# A minibinder against a Marinobacter hemerythrin-like domain-containing protein

Target sequence: MATLNQVRHDHANMARLLHVLLLRHESLEQGERPDFHLIREVVDYILDYMNAFVKPLERLYSEHQMARKFKAGEAGQQLAEDYQALRERLDLLSENIDMILLDAVVPMDRFADDLKAYLDAHLAYLRAEREQLFPFFREQLTEEEQKRLLDMLPDGAQANLARLKEDYPQLYEEFKAAPSPFA

Starting binder: SKREILEALKRRLRRLYDDDDEKDRFVRKLDRVIDLVDENEDEFDDDDDFFDLVEDFLLSLDTSAFLRLAFLFLSLYSFFNGDDDDDFSFFFSR

Structure prediction before any mutation:
């Protein structure tokens, strides 16, 4: 239960980040120029977050037989491939944003299509994770094993919030400026 | 109020879909979620079970609808539970 709460926390944070990107994609579709500095910060934050899990997950799979069995199965292989594909999509977006911010000619319709494809792929990944990884996590690991997994993974919220203010100030202000849900 | 959150999601869902057949399909799915929560209040006192139910519904939607309704859900949940605004993750935190 407690270990699944941390994964839910990460899903919620991801959904908020993806929502920021969705709104800017809609600006692109309307022919408006979005704030590419904000888009870059969100893309780079997500990529940094996902990159931080690569080595800890590799260590986890090497040390735990049941996790290794899951990784070797069809679902585990597909999840790993999709995770890497998401990182590659984010790398491409980040490179294209760098070119946009340097006033290089970047086809905006292609960038918008790539951004939407990334959003769709990340949503599909969240579905697959919930349908495949969560049942394994809940049913095949003891509570002690679940806690050990969390201890091997990067501690997210507290340390990353301080870095968020410093390293991603526009993203931080975007989240603090979010309107009331009752507006 | 879990019921108030779900009713707010339903009102927004109706505005997201212009096609009457899609709107009716997703509204019926959400109405079933509302009925389930109402009929099993003790089971859904646990916020984890409630979040699982809502996430399952939201993940059945297309990307745009998912992200818009997820944002609304998280904002409403944080508002009703009085979460502290200085933590980036507080909208889902326990």
């Amino acid at each position: 239960m407690a270990t699944l709460n941390q994964v839910r926390h990460d899903h919620a944070n991801m959904a908020r980040l993806l929502h920021v990107l969705l709104l800017r994609h809609e600006s692109l579709e309307q022919g408006e120029r979005p704030d590419f500095h904000l888009i870059r910060e969100v893309v780079d934050y997500i990529l940094d977050y996902m990159n931080a899990f690569v080595k800890p997950l590799e260590r986890l799979y090497s040390e735990h037989q049941m996790a290794r069995k899951f990784k070797a199965g069809e679902a585990g292989q597909q999840l790993a491939e999709d995770y890497q594909a998401l990182r590659e999509r984010l790398d491409l977006l980040s490179e294209n944003i760098d070119m946009i911010l340097l006033d290089a000619v970047v086809p905006m319709d292609r960038f918008a299509d790539d951004l939407k494809a990334y959003l769709d792929a990340h949503l599909a990944y969240l579905r697959a994770e919930r349908e495949q990884l969560f049942p394994f996590f809940r049913e095949q690991l003891t509570e002690e094993e679940q806690k050990r997994l969390l201890d091997m993974l990067p501690d997210g919220a507290q340390a990353n919030l301080a870095r968020l203010k410093e390293d991603y100030p526009q993203l931080y202000e975007e989240f603090k400026a979010a309107p009331s849900p009752f507006a | 109020s879990k019921r108030e959150i779900l009713e707010a999601l339903k009102r927004r869902l109706r505005r997201l879909y212009d096609d009457d057949d899609e709107k009716d399909r997703f509204v019926r799915k959400l109405d079933r979620v509302i009925d389930l929560v109402d009929e099993n209040e003790d089971e859904f006192d646990d916020d984890d079970d409630f979040f699982d139910l809502v996430e399952d519904f939201l993940l059945s939607l297309d990307t745009s609808a998912f992200l818009r309704l997820a944002f609304l859900f998280l904002s409403l949940y944080s508002f009703f539970n009085g979460d502290d605004d200085d933590d980036f993750s507080f909208f889902f935190s326990r």

All structures here are modelled, and every effect on binding is a computational judgment of the predicted interface, with nothing measured.

## Helix 5 and its approach

Binding is assessed first for L61I, L76F and F79Y together, and this variant is predicted to bind less strongly than the starting design, our initial template. In the template, Leu61 makes a backbone hydrogen bond to target Arg127, while Leu76 and Phe79 cover the target's Pro181–Phe182 loop. The variant cannot be placed reliably, and no single mutation can be blamed.

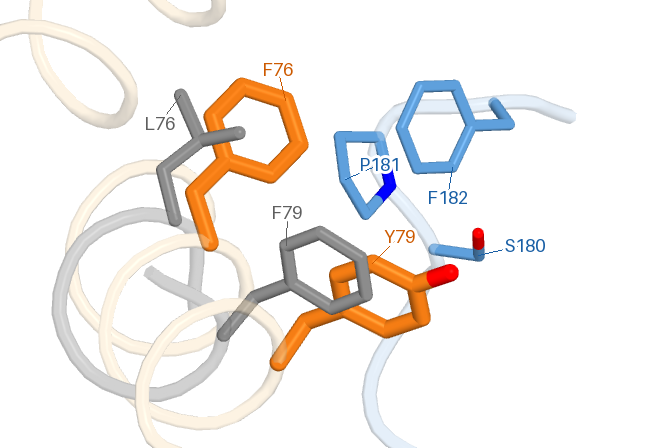
L76F and F79Y beside target Pro181 and Phe182, with old side chains gray, new ones orange and target residues blue. The close-ups each come from a single predicted structure, whose polar contacts are dashed; the discussion ignores those that don't recur across predictions.

L61K alone is thought to leave the binder less able to bind, and its placement is uncertain. Lysine could make the same backbone bond, so the contacts do not explain this; perhaps leucine helps shape the loop leading into helix 5.

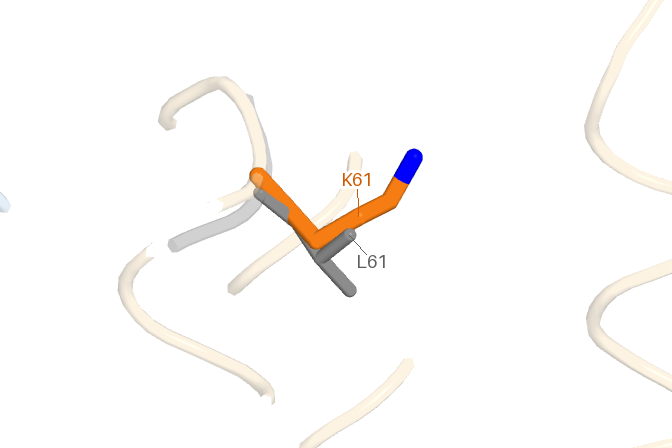
L61K laid onto the template's pose, with no target residue close enough to draw.

With D56S, L61Y, F66Y and L67H introduced, predicted affinity falls and no dependable pose emerges. The mutations remove a salt bridge to target Arg130 and add polar groups where Phe66 meets target Leu123 and Leu67 meets target Leu18, His19 and Leu22. Any of these could be costly.

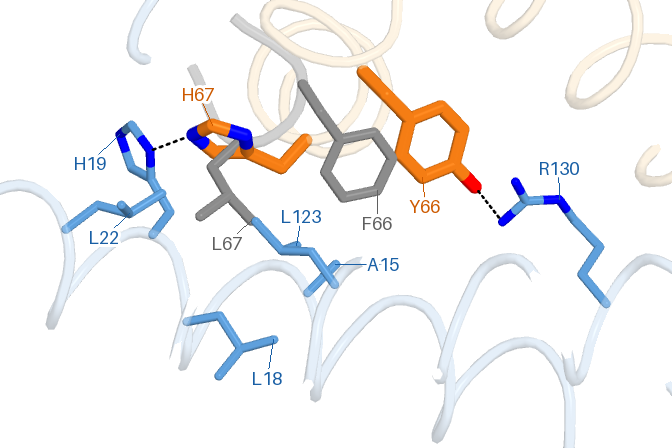
L67H and F66Y with target Ala15, Leu18, His19, Leu22 and Leu123.

The L67V variant is predicted to bind less strongly than the template, again without settling on the target. Valine is still hydrophobic, but it is shorter and less comfortable in a helix, so it probably fills the patch around target Leu18 and Leu22 poorly.

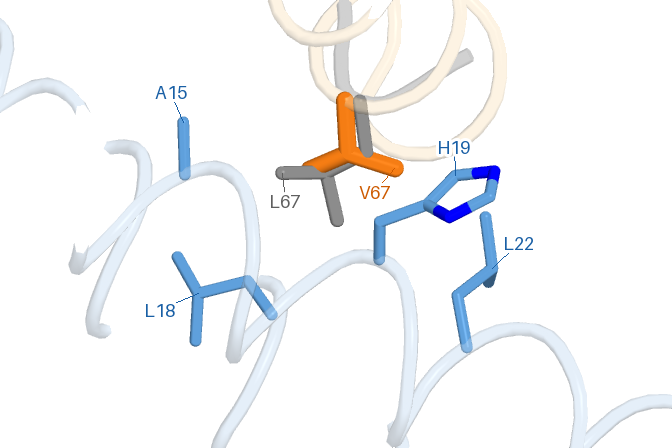
L67V with target Ala15, Leu18, His19 and Leu22.

L74R is expected to leave the binder less able to bind. Leu74 lies against target Ala12 and Arg16, and a second positive charge beside that arginine would plausibly be repelled, though the model is too uncertain to show it.

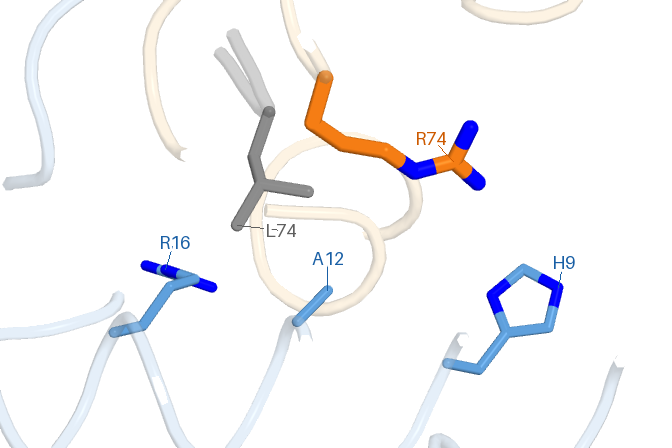
L74R with target His9, Ala12 and Arg16.

With L59Q, T63M, A70I and F80N, computed affinity falls and the pose is unresolved. Leu59 rests against target Arg127 and Arg130, and Thr63 hydrogen-bonds to target Asp120, a role methionine's side chain cannot fill. Ala70 and Phe80 only graze the target, but the effects cannot be separated.

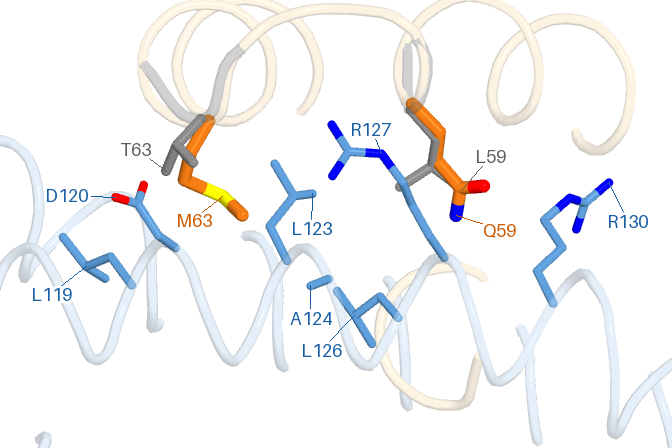
T63M and L59Q laid onto the template's pose, with target Asp120, Leu123, Arg127 and Arg130.

The variant carrying S64D, F71Y and R94N is predicted to bind more strongly, and becomes the template. Tyr71 keeps the contact with target His19 and adds target Arg16, whose guanidinium suits an aromatic partner. That is a plausible but unisolated source of the gain, since Asp64 sits near the like charge of target Glu26 and Asn94 gives up the contact with target Asn5.

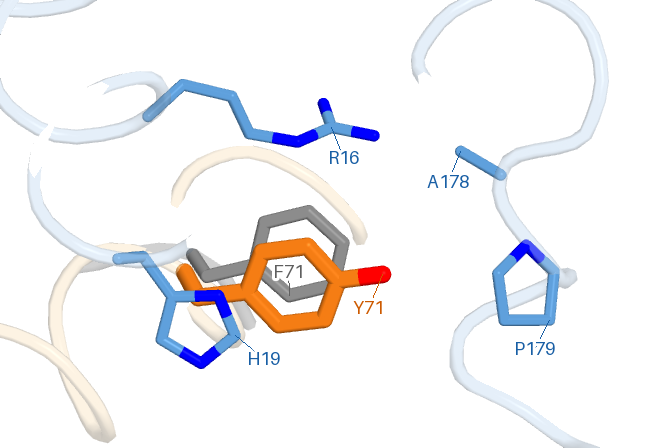
F71Y with target Arg16, His19, Ala178 and Pro179.

L61K, R68K and D86V together are thought to leave the binder far less able to bind, with no trustworthy placement. Lysine could preserve Arg68's salt bridge to target Glu26, and Asp86 has no lasting target contact. Suspicion falls on L61K, which was already unfavorable alone.

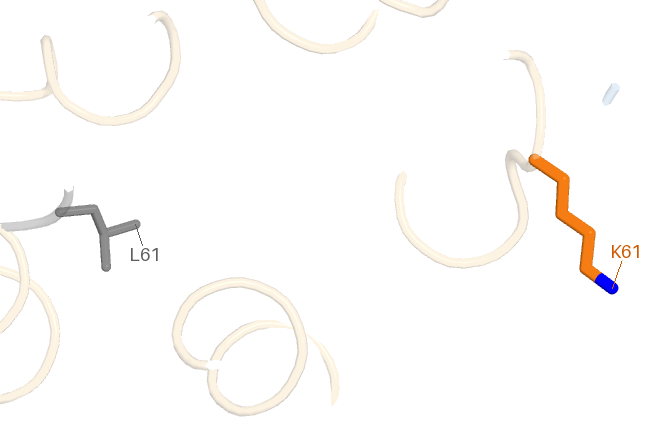
L61K laid onto the template's pose, with no target residue near enough to show.

## Helix 4 and the surface around target Ala12

With E55W introduced, predicted affinity rises sharply, and this variant becomes the template. Glu55 made a hydrogen bond to target His11 and a salt bridge to target Arg130. Tryptophan gives up those bonds but lies against both residues and extends over target Ala12 and Ala15. Burying this surface beneath a broad ring appears to be worth more than the polar pairings. In the binder's tail, Phe88 and Phe91 also gain contacts with target Lys176 and Arg16, respectively.

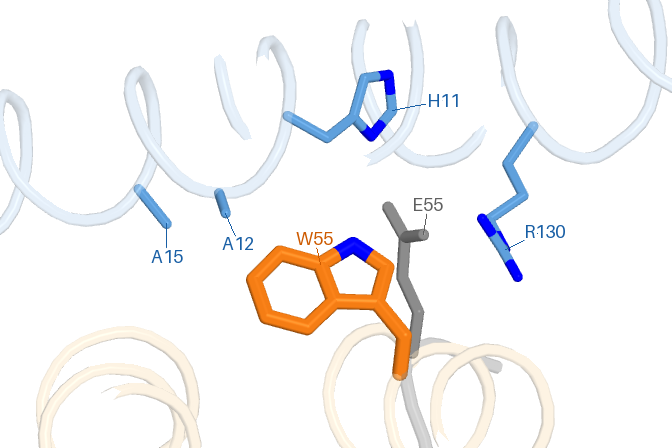
E55W with target His11, Ala12, Ala15 and Arg130.

The L74H variant is predicted to bind far less strongly than the template. Histidine trades leucine's contact with target Ala12 for one with target Arg16, and the binder's Phe88, Phe91 and Phe92 all lose contacts. A rigid, polar ring seems to fit badly here, unsettling the tail as well.

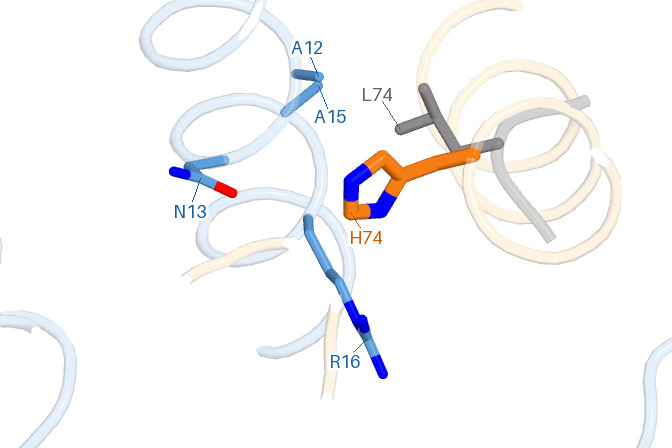
L74H with target Ala12, Asn13, Ala15 and Arg16.

L61E, A70Y and F90W are expected to leave the binder less able to bind. Glu61 retains the backbone bond to target Arg127, Trp90 reaches target Arg16, and Tyr70 covers target Ala12 and Ala15. However, the binder's Trp55 and Leu74 both lose target Ala12, and its Phe51 loses target Arg8. The tyrosine may be crowding out better-placed neighbors.

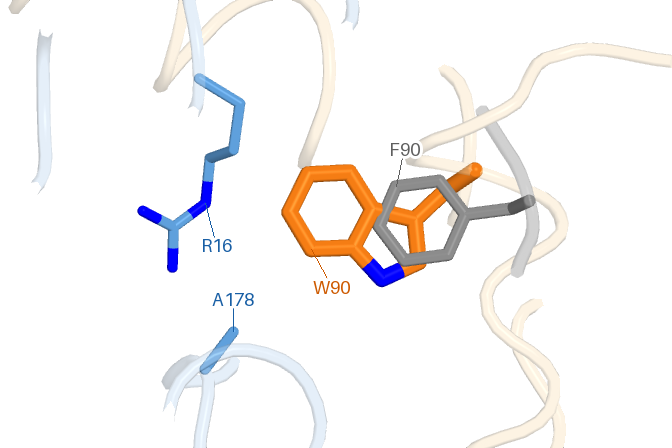
F90W with target Arg16 and Ala178.

With E4R, computed affinity holds steady and the template stays. Neither side chain at this helix 1 position engages the target consistently, and the accompanying loss of Phe91's contact with target Arg16 has no evident cost.

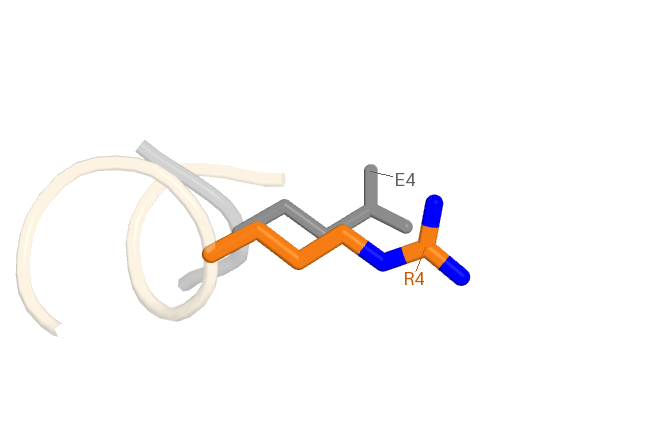
E4R, with no target residue within drawing range.

The variant combining W55L, T63V, L67S and F79E is predicted to bind far less strongly, and has no convincing pose. It shrinks the tryptophan, removes the threonine hydroxyl that serves target Asp120, and puts polar side chains against target Leu18, Leu22 and Phe182. Several anchors probably suffer at once.

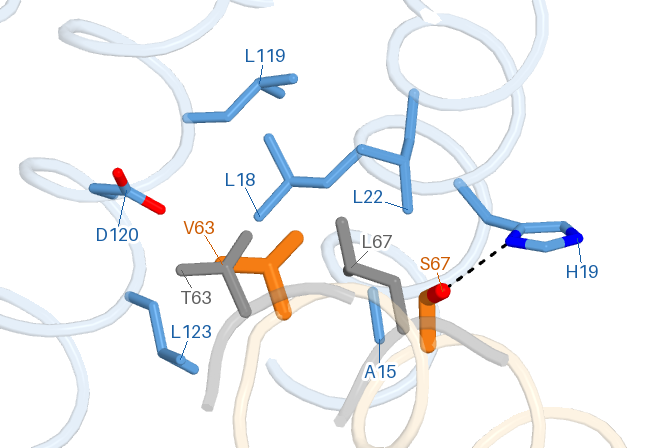
L67S and T63V with target Leu18, His19, Leu22, Asp120 and Leu123.

## The tail and the interface margins

R12E, R68K, S75N and S89F are thought to leave the binder better able to bind, and all are carried into the new template. Phe89 meets target Leu161 and Phe175, hydrophobic partners that serine left unused. Lys68 preserves the contact with target Leu22 and the salt bridge to target Glu26, Asn75 only brushes target Pro181, and the binder's Glu12 stays clear of the target. Asp64 gains a salt bridge to target Lys116, although it again lies near target Glu26. Phe89 is an appealing explanation, but is not tested alone.

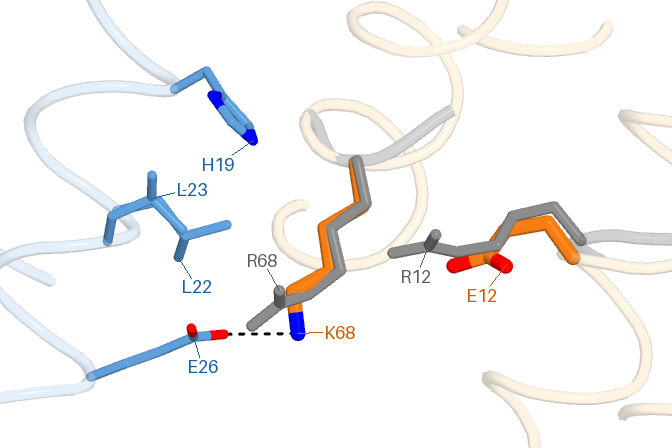
R68K and R12E, with target His19, Leu22, Leu23 and Glu26.

With E4R, F44Y and D85P, predicted affinity is essentially unchanged, so the template stands. Arg4 just skims target Phe182, and the other positions make no persistent target contact before or after.

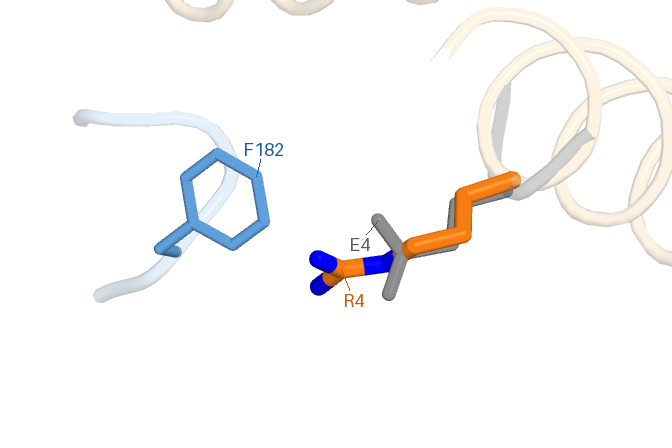
E4R with target Phe182.

The V54T, D64T, L74Q and S78A variant is predicted to bind about as strongly as the template and is not adopted. Gln74 stays against target Ala12 and hydrogen-bonds to its backbone, which may be why this flexible, neutral residue is tolerated where arginine and histidine were not. Thr64 sheds both the attraction to target Lys116 and the repulsion from target Glu26, changes that may cancel. Binder positions 54 and 78 remain out of contact.

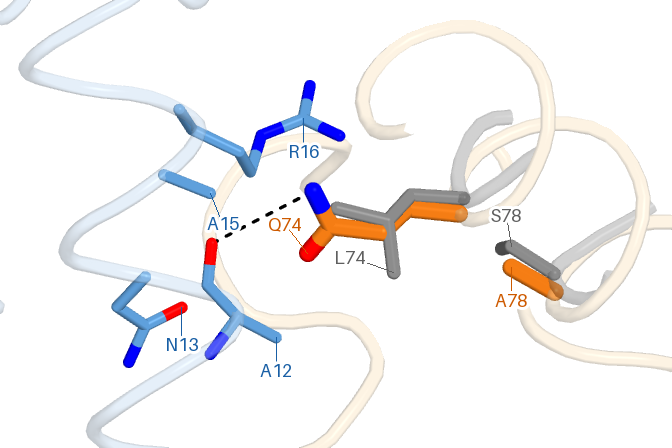
L74Q and S78A, with target Ala12, Asn13, Ala15 and Arg16.

L61Y, F66L, L76I and F91T are expected to leave the binder far less able to bind. Tyr61 loses the backbone bond to target Arg127, Thr91 loses the one to target Asn13, and Leu66 keeps target Leu123 but no longer reaches target Ala15. Ile76 holds on to target Pro181. The whole binder shifts, with its Asp48 and Phe51 slipping off target Arg8, so the loss is hard to assign to one mutation.

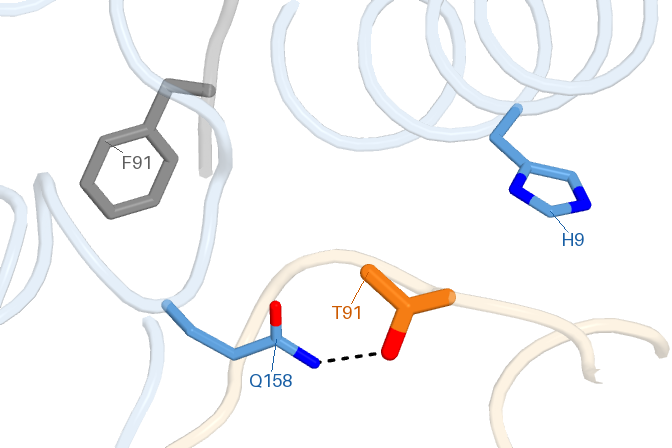
F91T with target His9 and Gln158, the template laid onto the new pose.

With R32E, L74Q and D85P, computed affinity stays about level and the template is kept. Gln74 again bonds to the backbone of target Ala12, this time also retaining target Arg16, while binder positions 32 and 85 make no stable target contact. The added hydrogen bond brings no apparent net gain.

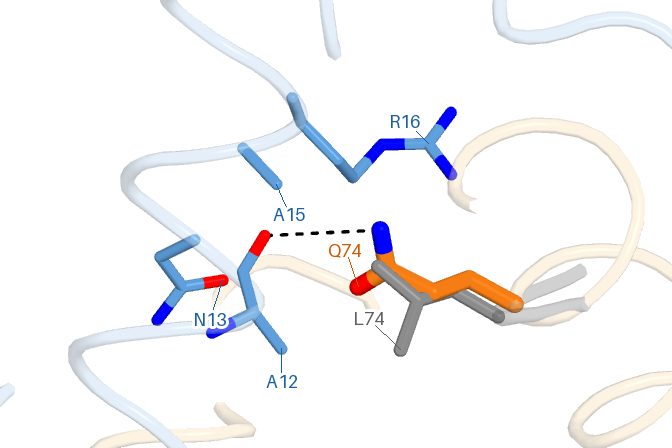
L74Q with target Ala12, Asn13, Ala15 and Arg16.

## The complete interface

The best design carries R12E, E55W, S64D, R68K, F71Y, S75N, S89F and R94N. Its interface is modelled with confidence, and it is predicted to bind far more strongly than the starting binder.

Final binder: SKREILEALKRELRRLYDDDDEKDRFVRKLDRVIDLVDENEDEFDDDDDFFDLVWDFLLSLDTDAFLKLAYLFLNLYSFFNGDDDDDFFFFFSN

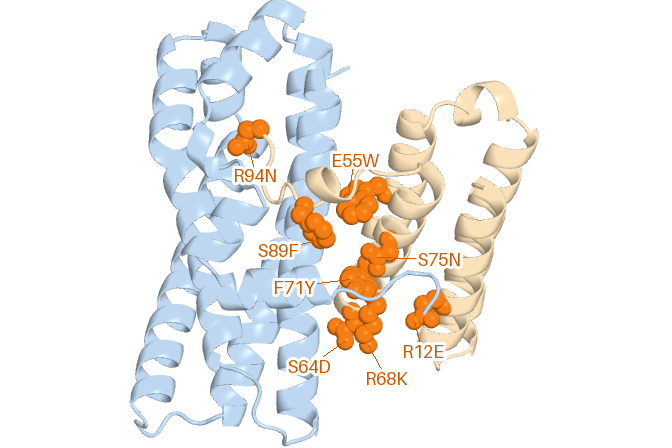
The final complex, target pale blue and binder pale orange, with side chains that differ from the start as orange spheres.

The predictions favor a broad hydrophobic center. The clearest gain is tryptophan at binder position 55, spanning target His11, Ala12, Ala15 and Arg130. Beside it, the best design keeps Phe66 against target Ala15 and Leu123, and a full-length leucine at 67 against target Leu18, His19 and Leu22. Position 74 accepts leucine or, apparently, glutamine over target Ala12.

Around this center, the favored models pair binder Asp48, Asp52 and Asp56 with target Arg8 and Arg130, Thr63 with target Asp120, and a basic residue at 68 with target Glu26. The backbone of binder Leu59 and Leu61 holds target Arg127. Binder Tyr71 meets target His19 and Pro179, Leu76 and Phe79 cover the target's Pro181–Phe182 loop, and Phe89 reaches target Leu161 and Phe175, though their individual contributions are unresolved.

The predictions argue against shortening Leu67, placing arginine or histidine at 74 and, more tentatively, adding bulk at 70. Leu61 is best left alone, since every variant replacing it fares worse, although only lysine is tested by itself. Mutations away from the contact surface show little sign of helping.